The target is coenzyme PQQ synthesis protein D (PqqD) from Bacillota, possibly a single domain of the full protein. The site is built mainly from strands and their connecting loops, with helices contributing a few residues, and it mixes hydrophobic side chains with charged ones.

The target sequence is MKYAIQPGVLLETVCDEHLLIATGEARGKVPYVKNLNETGAWFWQLFEKQLDLAQIEQQAIQTFHISAEQAHNALTAFFGKLQNDGYLIVPKE

The starting design, an 89-residue minibinder, is SLAKARRLRKLKADLDAMARVVAIVLPPSERAGPMRQIEAFRARNESYERSGKATLDELEALMNEEKNYKRAVLRSAGVPPIDDNDDNQ

Computed backbone of the complex, before any changes:
């Protein structure tokens, strides 16, 4: 599944809290602020840098010393949750 | 010193980020109080930077004070705190 960031969503870090915030027209679609933990912020920042999911999984394996299955499951759950909440979208092909 | 300079830069960056968050999450009618407090923190930061006499303990105390204020504003705006046991991040 190929995700894109909902246009207008950004990550702001304030005093070690990582906040996903919708701006502009996205405020009506995602009116809530989501407070990501350190791992979630790390995933988001790599995705913002345009790494694909497989690249992020490989870096998670190296960084967190976890199996490929654990990395895949964590990333799938994270992106799926953000898509359900409106921070990510699945654009039409 | 380098440690003090680094802390003052972090404090400034955090206040700049907080001002952006206030502008996004609070309606215009609710921004004046938080912005006044942010400016008060900026003035304290600038005073320490200009004097060069703040101790590391004083800077750490200021960092904690700013953190506590930021969290209070976020909670009043309806942002829940981080749940470290939540695996749905």
């Amino acid at each position: 599944m190929k995700y894109a960031i909902q246009p207008g969503v950004l990550l702001e870090t304030v005093c070690d809290e990582h906040l996903l915030i919708a701006t502009g027209e996205a405020r009506g679609k995602v009116p809530y602020v989501k407070n990501l933990n350190e791992t979630g912020a790390w995933f988001w920042q790599l995705f913002e840098k345009q790494l694909d999911l497989a690249q992020i999984e490989q870096q998670a394996i190296q960084t967190f010393h976890i199996s490929a299955e654990q990395a895949h499951n964590a990333l799938t759950a994270f992106f799926g949750k953000l898509q359900n909440d409106g921070y990510l979208i699945v654009p039409k092909e | 010193s380098l440690a003090k300079a680094r802390r003052l830069r972090k404090l400034k960056a955090d206040l700049d980020a907080m001002a952006r968050v206030v502008a996004i999450v609070l309606p215009p009618s609710e921004r004046a109080g938080p912005m006044r407090q942010i400016e008060a923190f900026r003035a304290r930061n600038e005073s320490y930077e200009r004097s060069g006499k703040a101790t590391l303990d004083e800077l750490e105390a200021l960092m904690n004070e700013e953190k506590n204020y930021k969290r209070a504003v976020l909670r009043s705006a309806g942002v829940p705190p981080i749940d470290d046991n939540d695996d749905n991040q």

The binder meets this site with its first and third helices and the stretch that follows them. All structures here are models, so every effect on binding is a prediction rather than a measurement. Each round edits the best design so far and is compared with it.

What happens with K67Q, in the binder's third helix? Predicted binding is about the same, and the edit is not kept. Lys67 packs against the target's Cys15, and glutamine does likewise. The contact apparently needs no positive charge.

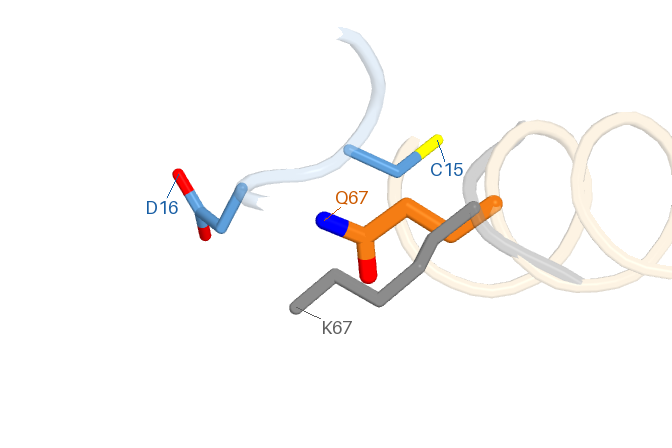
K67Q near the target's Cys15 and Asp16, with the old side chain in gray, the new one in orange and target residues in blue. Only one of the repeated predictions is pictured each time, with dashes for its possible hydrogen bonds; the description keeps to bonds found in a majority of the models.

How does R20Q, in the first helix, fare? It gives a poorer predicted binder and is dropped. Arg20 forms a salt bridge with the target's Glu12, whereas the glutamine variant has no reliably modeled placement on the target. Shorter and neutral, glutamine cannot form that ion pair, which is the likely cost.

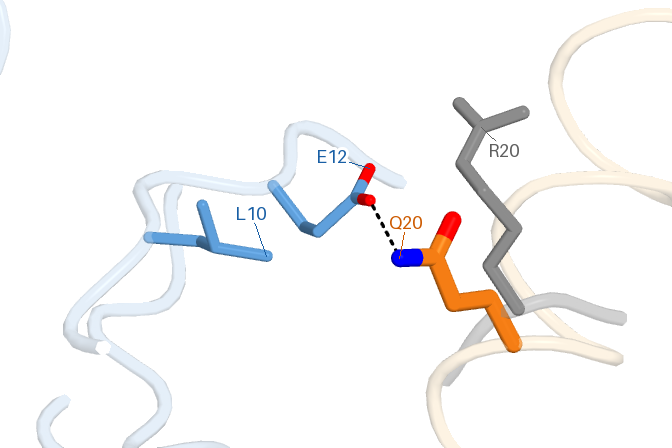
R20Q with the target's Leu10 and Glu12.

What about K70R+Q89P, in the third helix and at the chain's end? The pair is predicted to be harmful and is set aside. Lys70 hydrogen-bonds to the backbone of the target's Val14, packs on Val14 and Cys15, and pairs with Glu17, while the binder's Gln89 only grazes the target's Asn37. Afterward the binding geometry is uncertain. Arginine's broader tip may fit badly despite keeping the charge, but the proline could also be responsible.

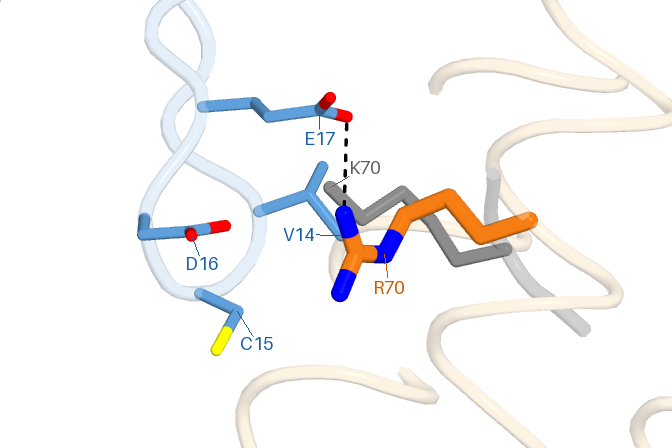
K70R beside the target's Val14, Cys15, Asp16 and Glu17.

What does the first helix make of D14E+M18T? These edits are predicted to diminish binding sharply, and neither is kept. The binder's Asp14 rests on the target's Cys15 and hydrogen-bonds to its backbone, while Met18 lies against the target's Val14. No dependable complex emerges for the variant. Glutamate may overshoot the hydrogen bond, and threonine offers less hydrophobic reach, though the two effects cannot be separated.

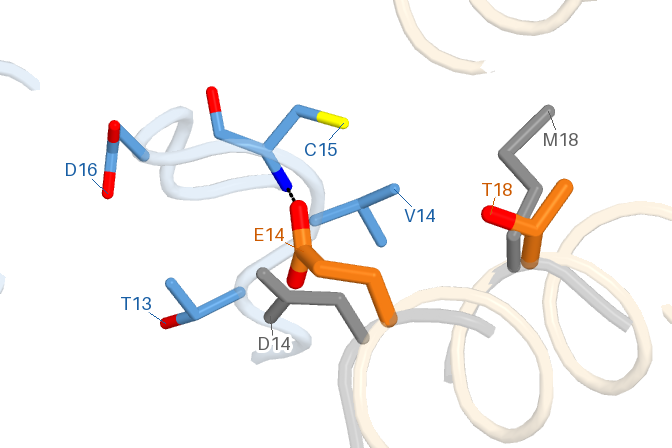
D14E+M18T with target residues Thr13 through Asp16.

Further along that helix, what does V25M do? It is computed to be unfavorable, so valine stays. Val25 makes only glancing contact with the target's Val33, yet with methionine the binder's position becomes doubtful. So faint a contact does not explain the result, although a longer side chain might crowd the interface.

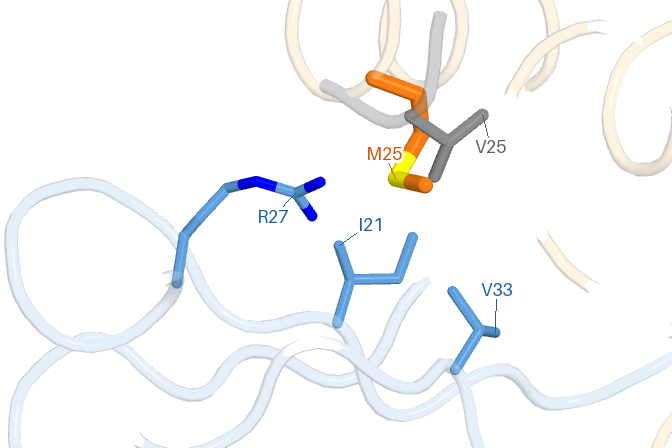
V25M near the target's Ile21, Arg27 and Val33.

What follows from A17N+V79S, in the first helix and the loop after the third? The result is a much poorer predicted binder, which is discarded. Ala17 packs on the target's Val14 and Val79 on its Val33, and the variant finds no convincing fit. Both edits put polar groups against hydrophobic surface, where shedding water is costly, so either could be at fault.

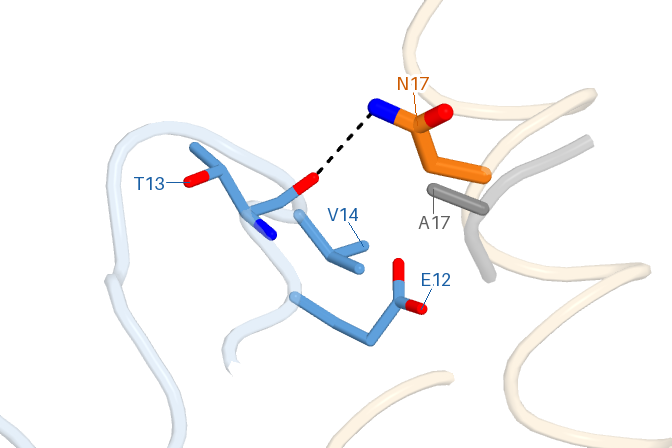
A17N with the target's Glu12, Thr13 and Val14.

And I24L+R71F, in the first and third helices? Together they are predicted to diminish binding and are not retained. Ile24 sits against the target's Ile21 and Thr23, and Arg71 forms a salt bridge with its Glu17. The new contacts cannot be modeled with confidence. Phenylalanine offers no charge or hydrogen bond to a carboxylate, but leucine's different branching may matter too.

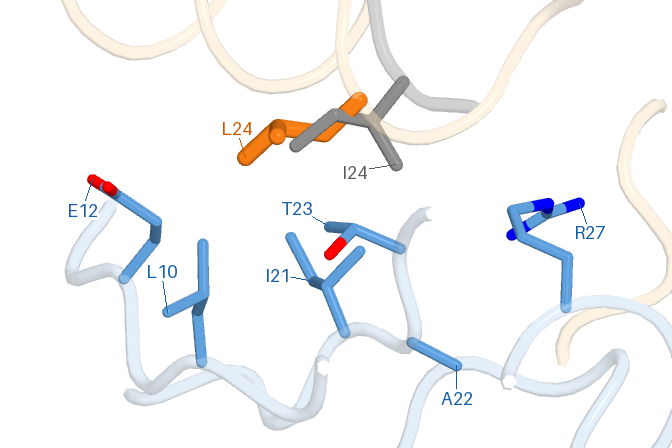
I24L among target residues including Ile21 and Thr23.

What if the edit is R71H alone? It is predicted to be harmless but no improvement, so arginine remains. Histidine replaces the salt bridge to the target's Glu17 with a hydrogen bond, and the binder's Lys70 loses its packing on the target's Cys15. A polar partner for Glu17 seems to be enough here.

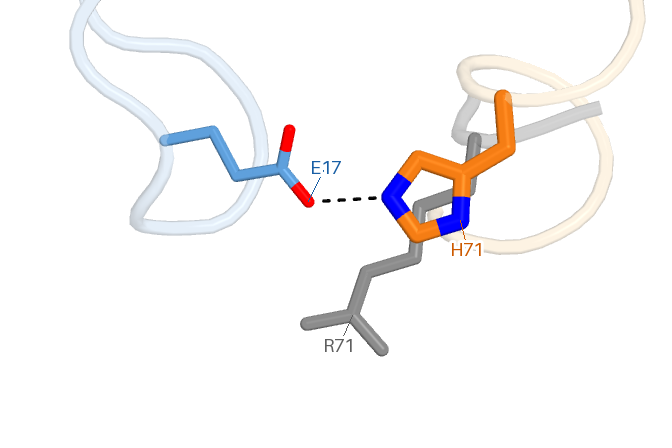
R71H and the target's Glu17.

Back in the first helix, how does V21K turn out? It is computed to be strongly unfavorable and is rejected. The binder's Val21 packs against the target's Glu12 and Ile21, and with lysine no trustworthy arrangement is found. A nearby glutamate might seem to invite a positive charge, but the position probably needs a compact hydrophobic group that can be buried.

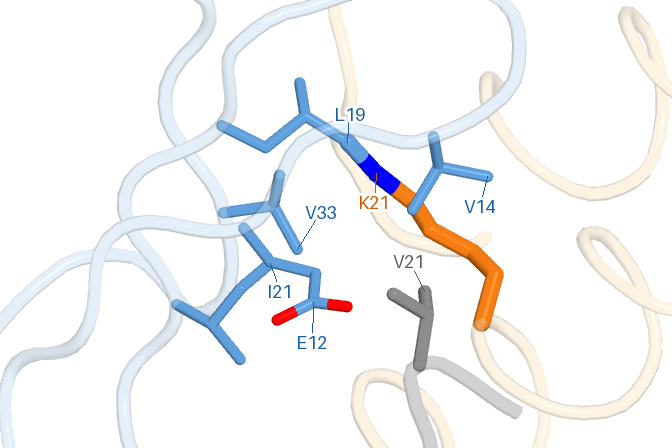
V21K with the target's Glu12, Val14, Leu19, Ile21 and Val33.

What comes of E66N+P80V, in the third helix and the following loop? The pair is computed to be roughly neutral and is not carried forward. Position 66 just brushes the target's Cys15 with either side chain. Pro80 lightly touches the target's Val33 and Asn35, whereas Val80 packs on its Tyr32. The binder also shifts, and its Leu74 leaves the target's Leu19, so gain and loss may cancel.

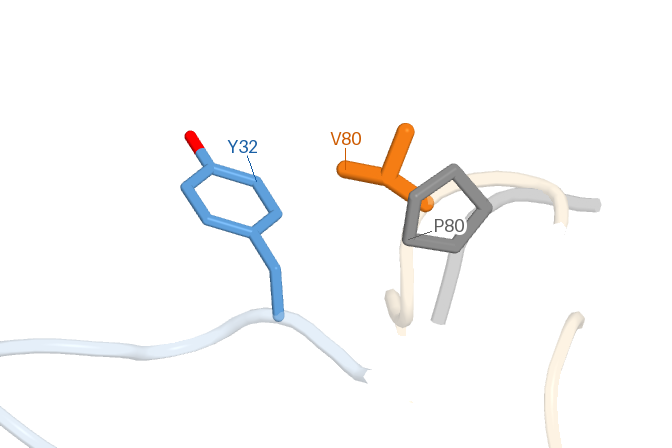
P80V beside the target's Tyr32, with the old binder laid onto the new pose.

What about M63K, also in the third helix? This is a better predicted binder, and it becomes the best design so far. Neither methionine nor lysine holds a steady target contact at this stage. The binder shifts, losing the packing of Lys70 on the target's Cys15 and of Leu74 on its Leu19. These contacts do not explain the gain, though added positive charge may suit a site with several acidic residues.

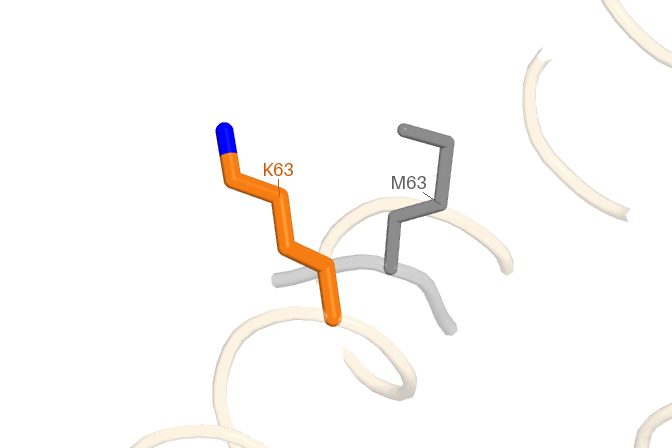
M63K, with no target residue close enough to be drawn.

With Lys63 in place, what does K70L+V79I do? It is predicted to boost binding, and both edits are kept. Leu70 gives up lysine's salt bridge to the target's Glu17, keeps the packing on Val14 and adds Leu19. Ile79 retains valine's contact with the target's Val33 and also reaches Tyr32. Broader hydrophobic contact plausibly outweighs the lost ion pair, but neither edit can be credited alone.

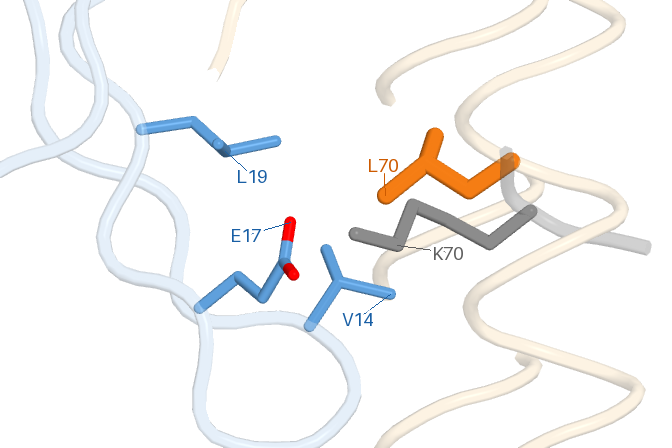
K70L with the target's Val14, Glu17 and Leu19.

How does the design take V25E+K67N? The combination is predicted to be very harmful and is dropped. By now the binder's Val25 skims the target's Arg27 and Lys67 packs on its Glu17, but the variant's placement is unresolved. Glutamate might have paired with Arg27, yet no such benefit appears. Since position 67 earlier accepted glutamine, suspicion leans toward position 25, although the shorter asparagine is not cleared.

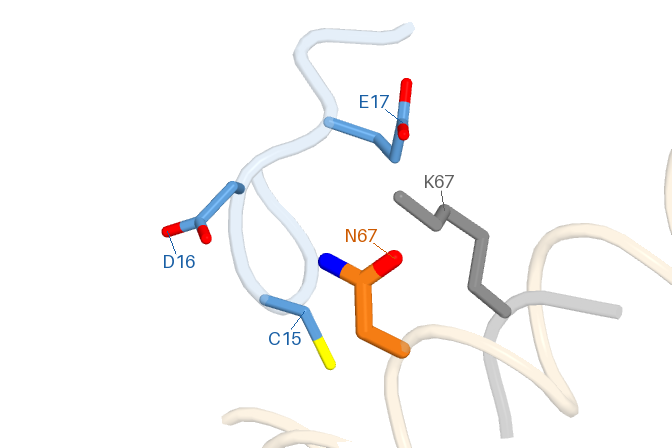
K67N near the target's Cys15, Asp16 and Glu17.

Out in the binder's tail, what is the effect of D86Y? Predicted binding hardly changes, so aspartate stays. Asp86 scarcely meets the target's Lys81. Tyrosine packs on the target's Lys34, Leu36 and Lys81, hydrogen-bonds to its Asp85, and makes a backbone-to-backbone hydrogen bond with its Asn35. Why all this brings no gain is unclear, though pinning down a flexible tail can carry a cost of its own.

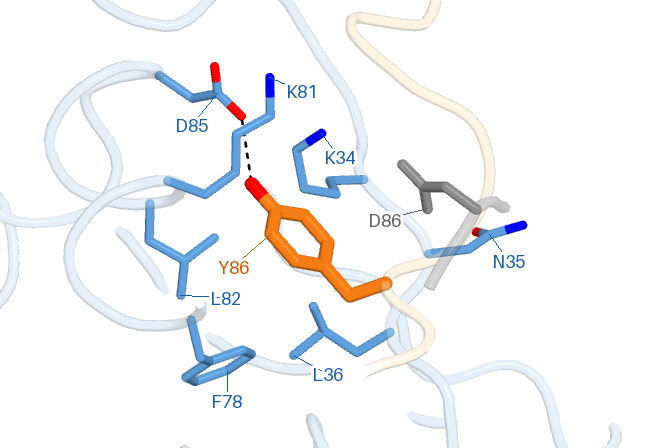
D86Y with target residues including Lys34, Asn35, Leu36, Lys81 and Asp85, the old binder laid onto the new pose.

What happens with I79L, an exchange of one isomer for another? It yields a far better predicted binder and is the new best design so far. Isoleucine packs on the target's Tyr32 and Val33, while leucine lies against Arg27, Pro31 and Tyr32. The binder's Val25 and Ala77 both gain backbone hydrogen bonds to Arg27, and its Ile24 moves from the target's Ile21 and Thr23 to Leu10. Leucine branches one carbon further from the backbone, a shape that seems to let the surrounding interface settle more snugly.

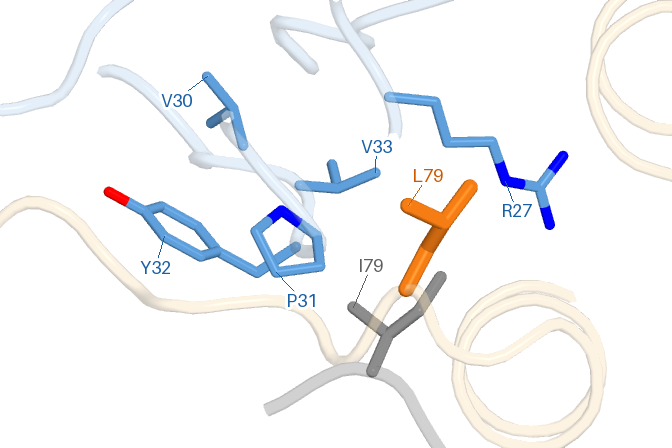
I79L with the target's Arg27, Val30, Pro31, Tyr32 and Val33.

And R71S+L79W? This pair is computed to be highly unfavorable and is not kept. Serine loses Arg71's salt bridge to the target's Glu17 and makes no steady contact, although the binder's Lys67 now pairs with that glutamate. Tryptophan keeps leucine's partners and adds the target's Ile21 and Val33. Elsewhere, binder Ile82 gains target Leu19 and binder Ile24 trades Leu10 for Thr23, while Ala77 loses its hydrogen bond to Arg27 and Lys63 loses a contact it had acquired with Cys15. The large ring may disturb the fit, but serine could share the blame.

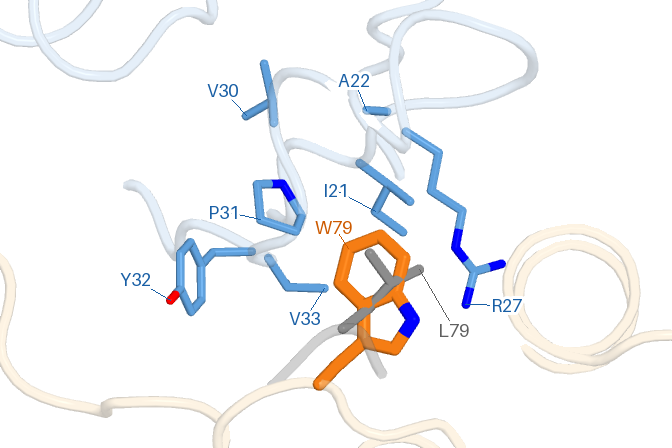
L79W among target residues including Ile21, Arg27, Pro31, Tyr32 and Val33.

What does the charge reversal E66R bring? It is predicted to be harmless, with no real gain, and glutamate is retained. Both side chains only graze the target's Cys15. Together with the earlier asparagine, this suggests that position 66 is too peripheral for its charge to matter much.

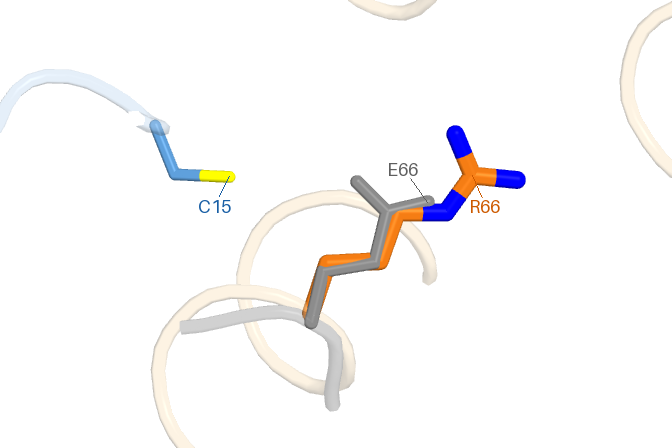
E66R and the target's Cys15.

How does L79I+P80E compare? The pair is predicted to diminish binding greatly and is discarded. Ile79 returns to the target's Tyr32 and Val33, leaving Arg27 and Pro31. Pro80 had packed on Tyr32 and shared a backbone hydrogen bond with Val33, whereas Glu80 hardly reaches Val33. The binder also loses the Val25 hydrogen bond to Arg27, the Lys63 contact with Cys15 and the Leu74 contact with Val33, while its Ile24 gains Thr23 and its Lys67 pairs with Glu17. Undoing the favorable leucine could explain much of the decline, so glutamate's share is uncertain.

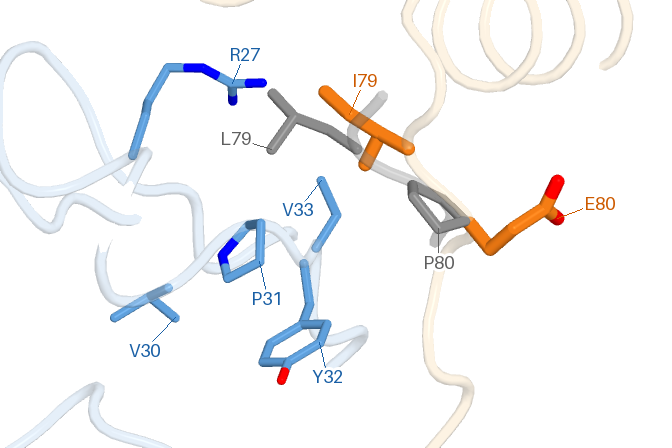
L79I+P80E with the target's Arg27, Val30, Pro31, Tyr32 and Val33.

The best design overall carries M63K+K70L+V79L, with position 79 having passed through isoleucine. It is a far better predicted binder than the start, and its interface is modeled with confidence.

Its sequence is SLAKARRLRKLKADLDAMARVVAIVLPPSERAGPMRQIEAFRARNESYERSGKATLDELEALKNEEKNYLRAVLRSAGLPPIDDNDDNQ

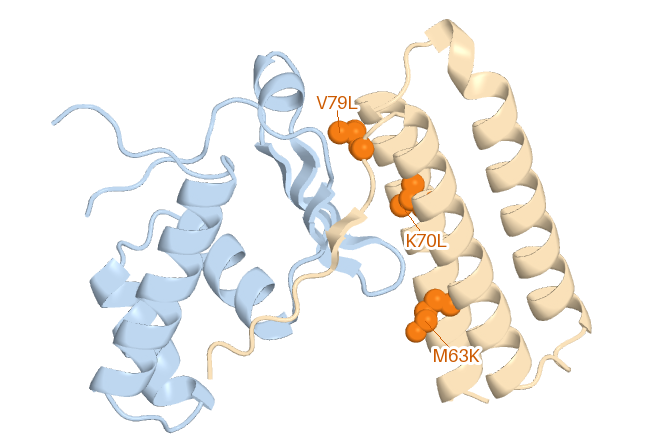
The final complex, with the target in pale blue, the binder in pale orange and the side chains that differ from the start as orange spheres.

What, then, does this target want? The predictions favor shape-matched hydrophobic packing bordered by polar partners. The clearest preference is for leucine at binder position 79, against the target's Arg27, Pro31 and Tyr32. A compact valine suits position 21, against the target's Ile21, while Met18 and Leu70 cover its Val14, though those two are tested only in paired edits.

Along the target's acidic stretch, the models favor Arg20 opposite Glu12 and a charged or hydrogen-bonding side chain at position 71 opposite Glu17. In the final complex, the binder's Lys10 and Lys63 both pair with Asp16, and its Asp14 hydrogen-bonds to the backbone of Cys15. Binder residues Pro80, Ile82 and Asp84 add backbone hydrogen bonds along the target's Val33 and Asn35. Positions 66 and 86 look tolerant.

The predictions argue against lysine at 21, glutamine at 20 and methionine at 25. With less certainty, because the edits come in pairs, they also discourage glutamate at 25 and serine or tryptophan at 79. Extra contacts alone do not reliably improve predicted binding to this surface, whereas a small change in side-chain shape at the right position can improve it greatly.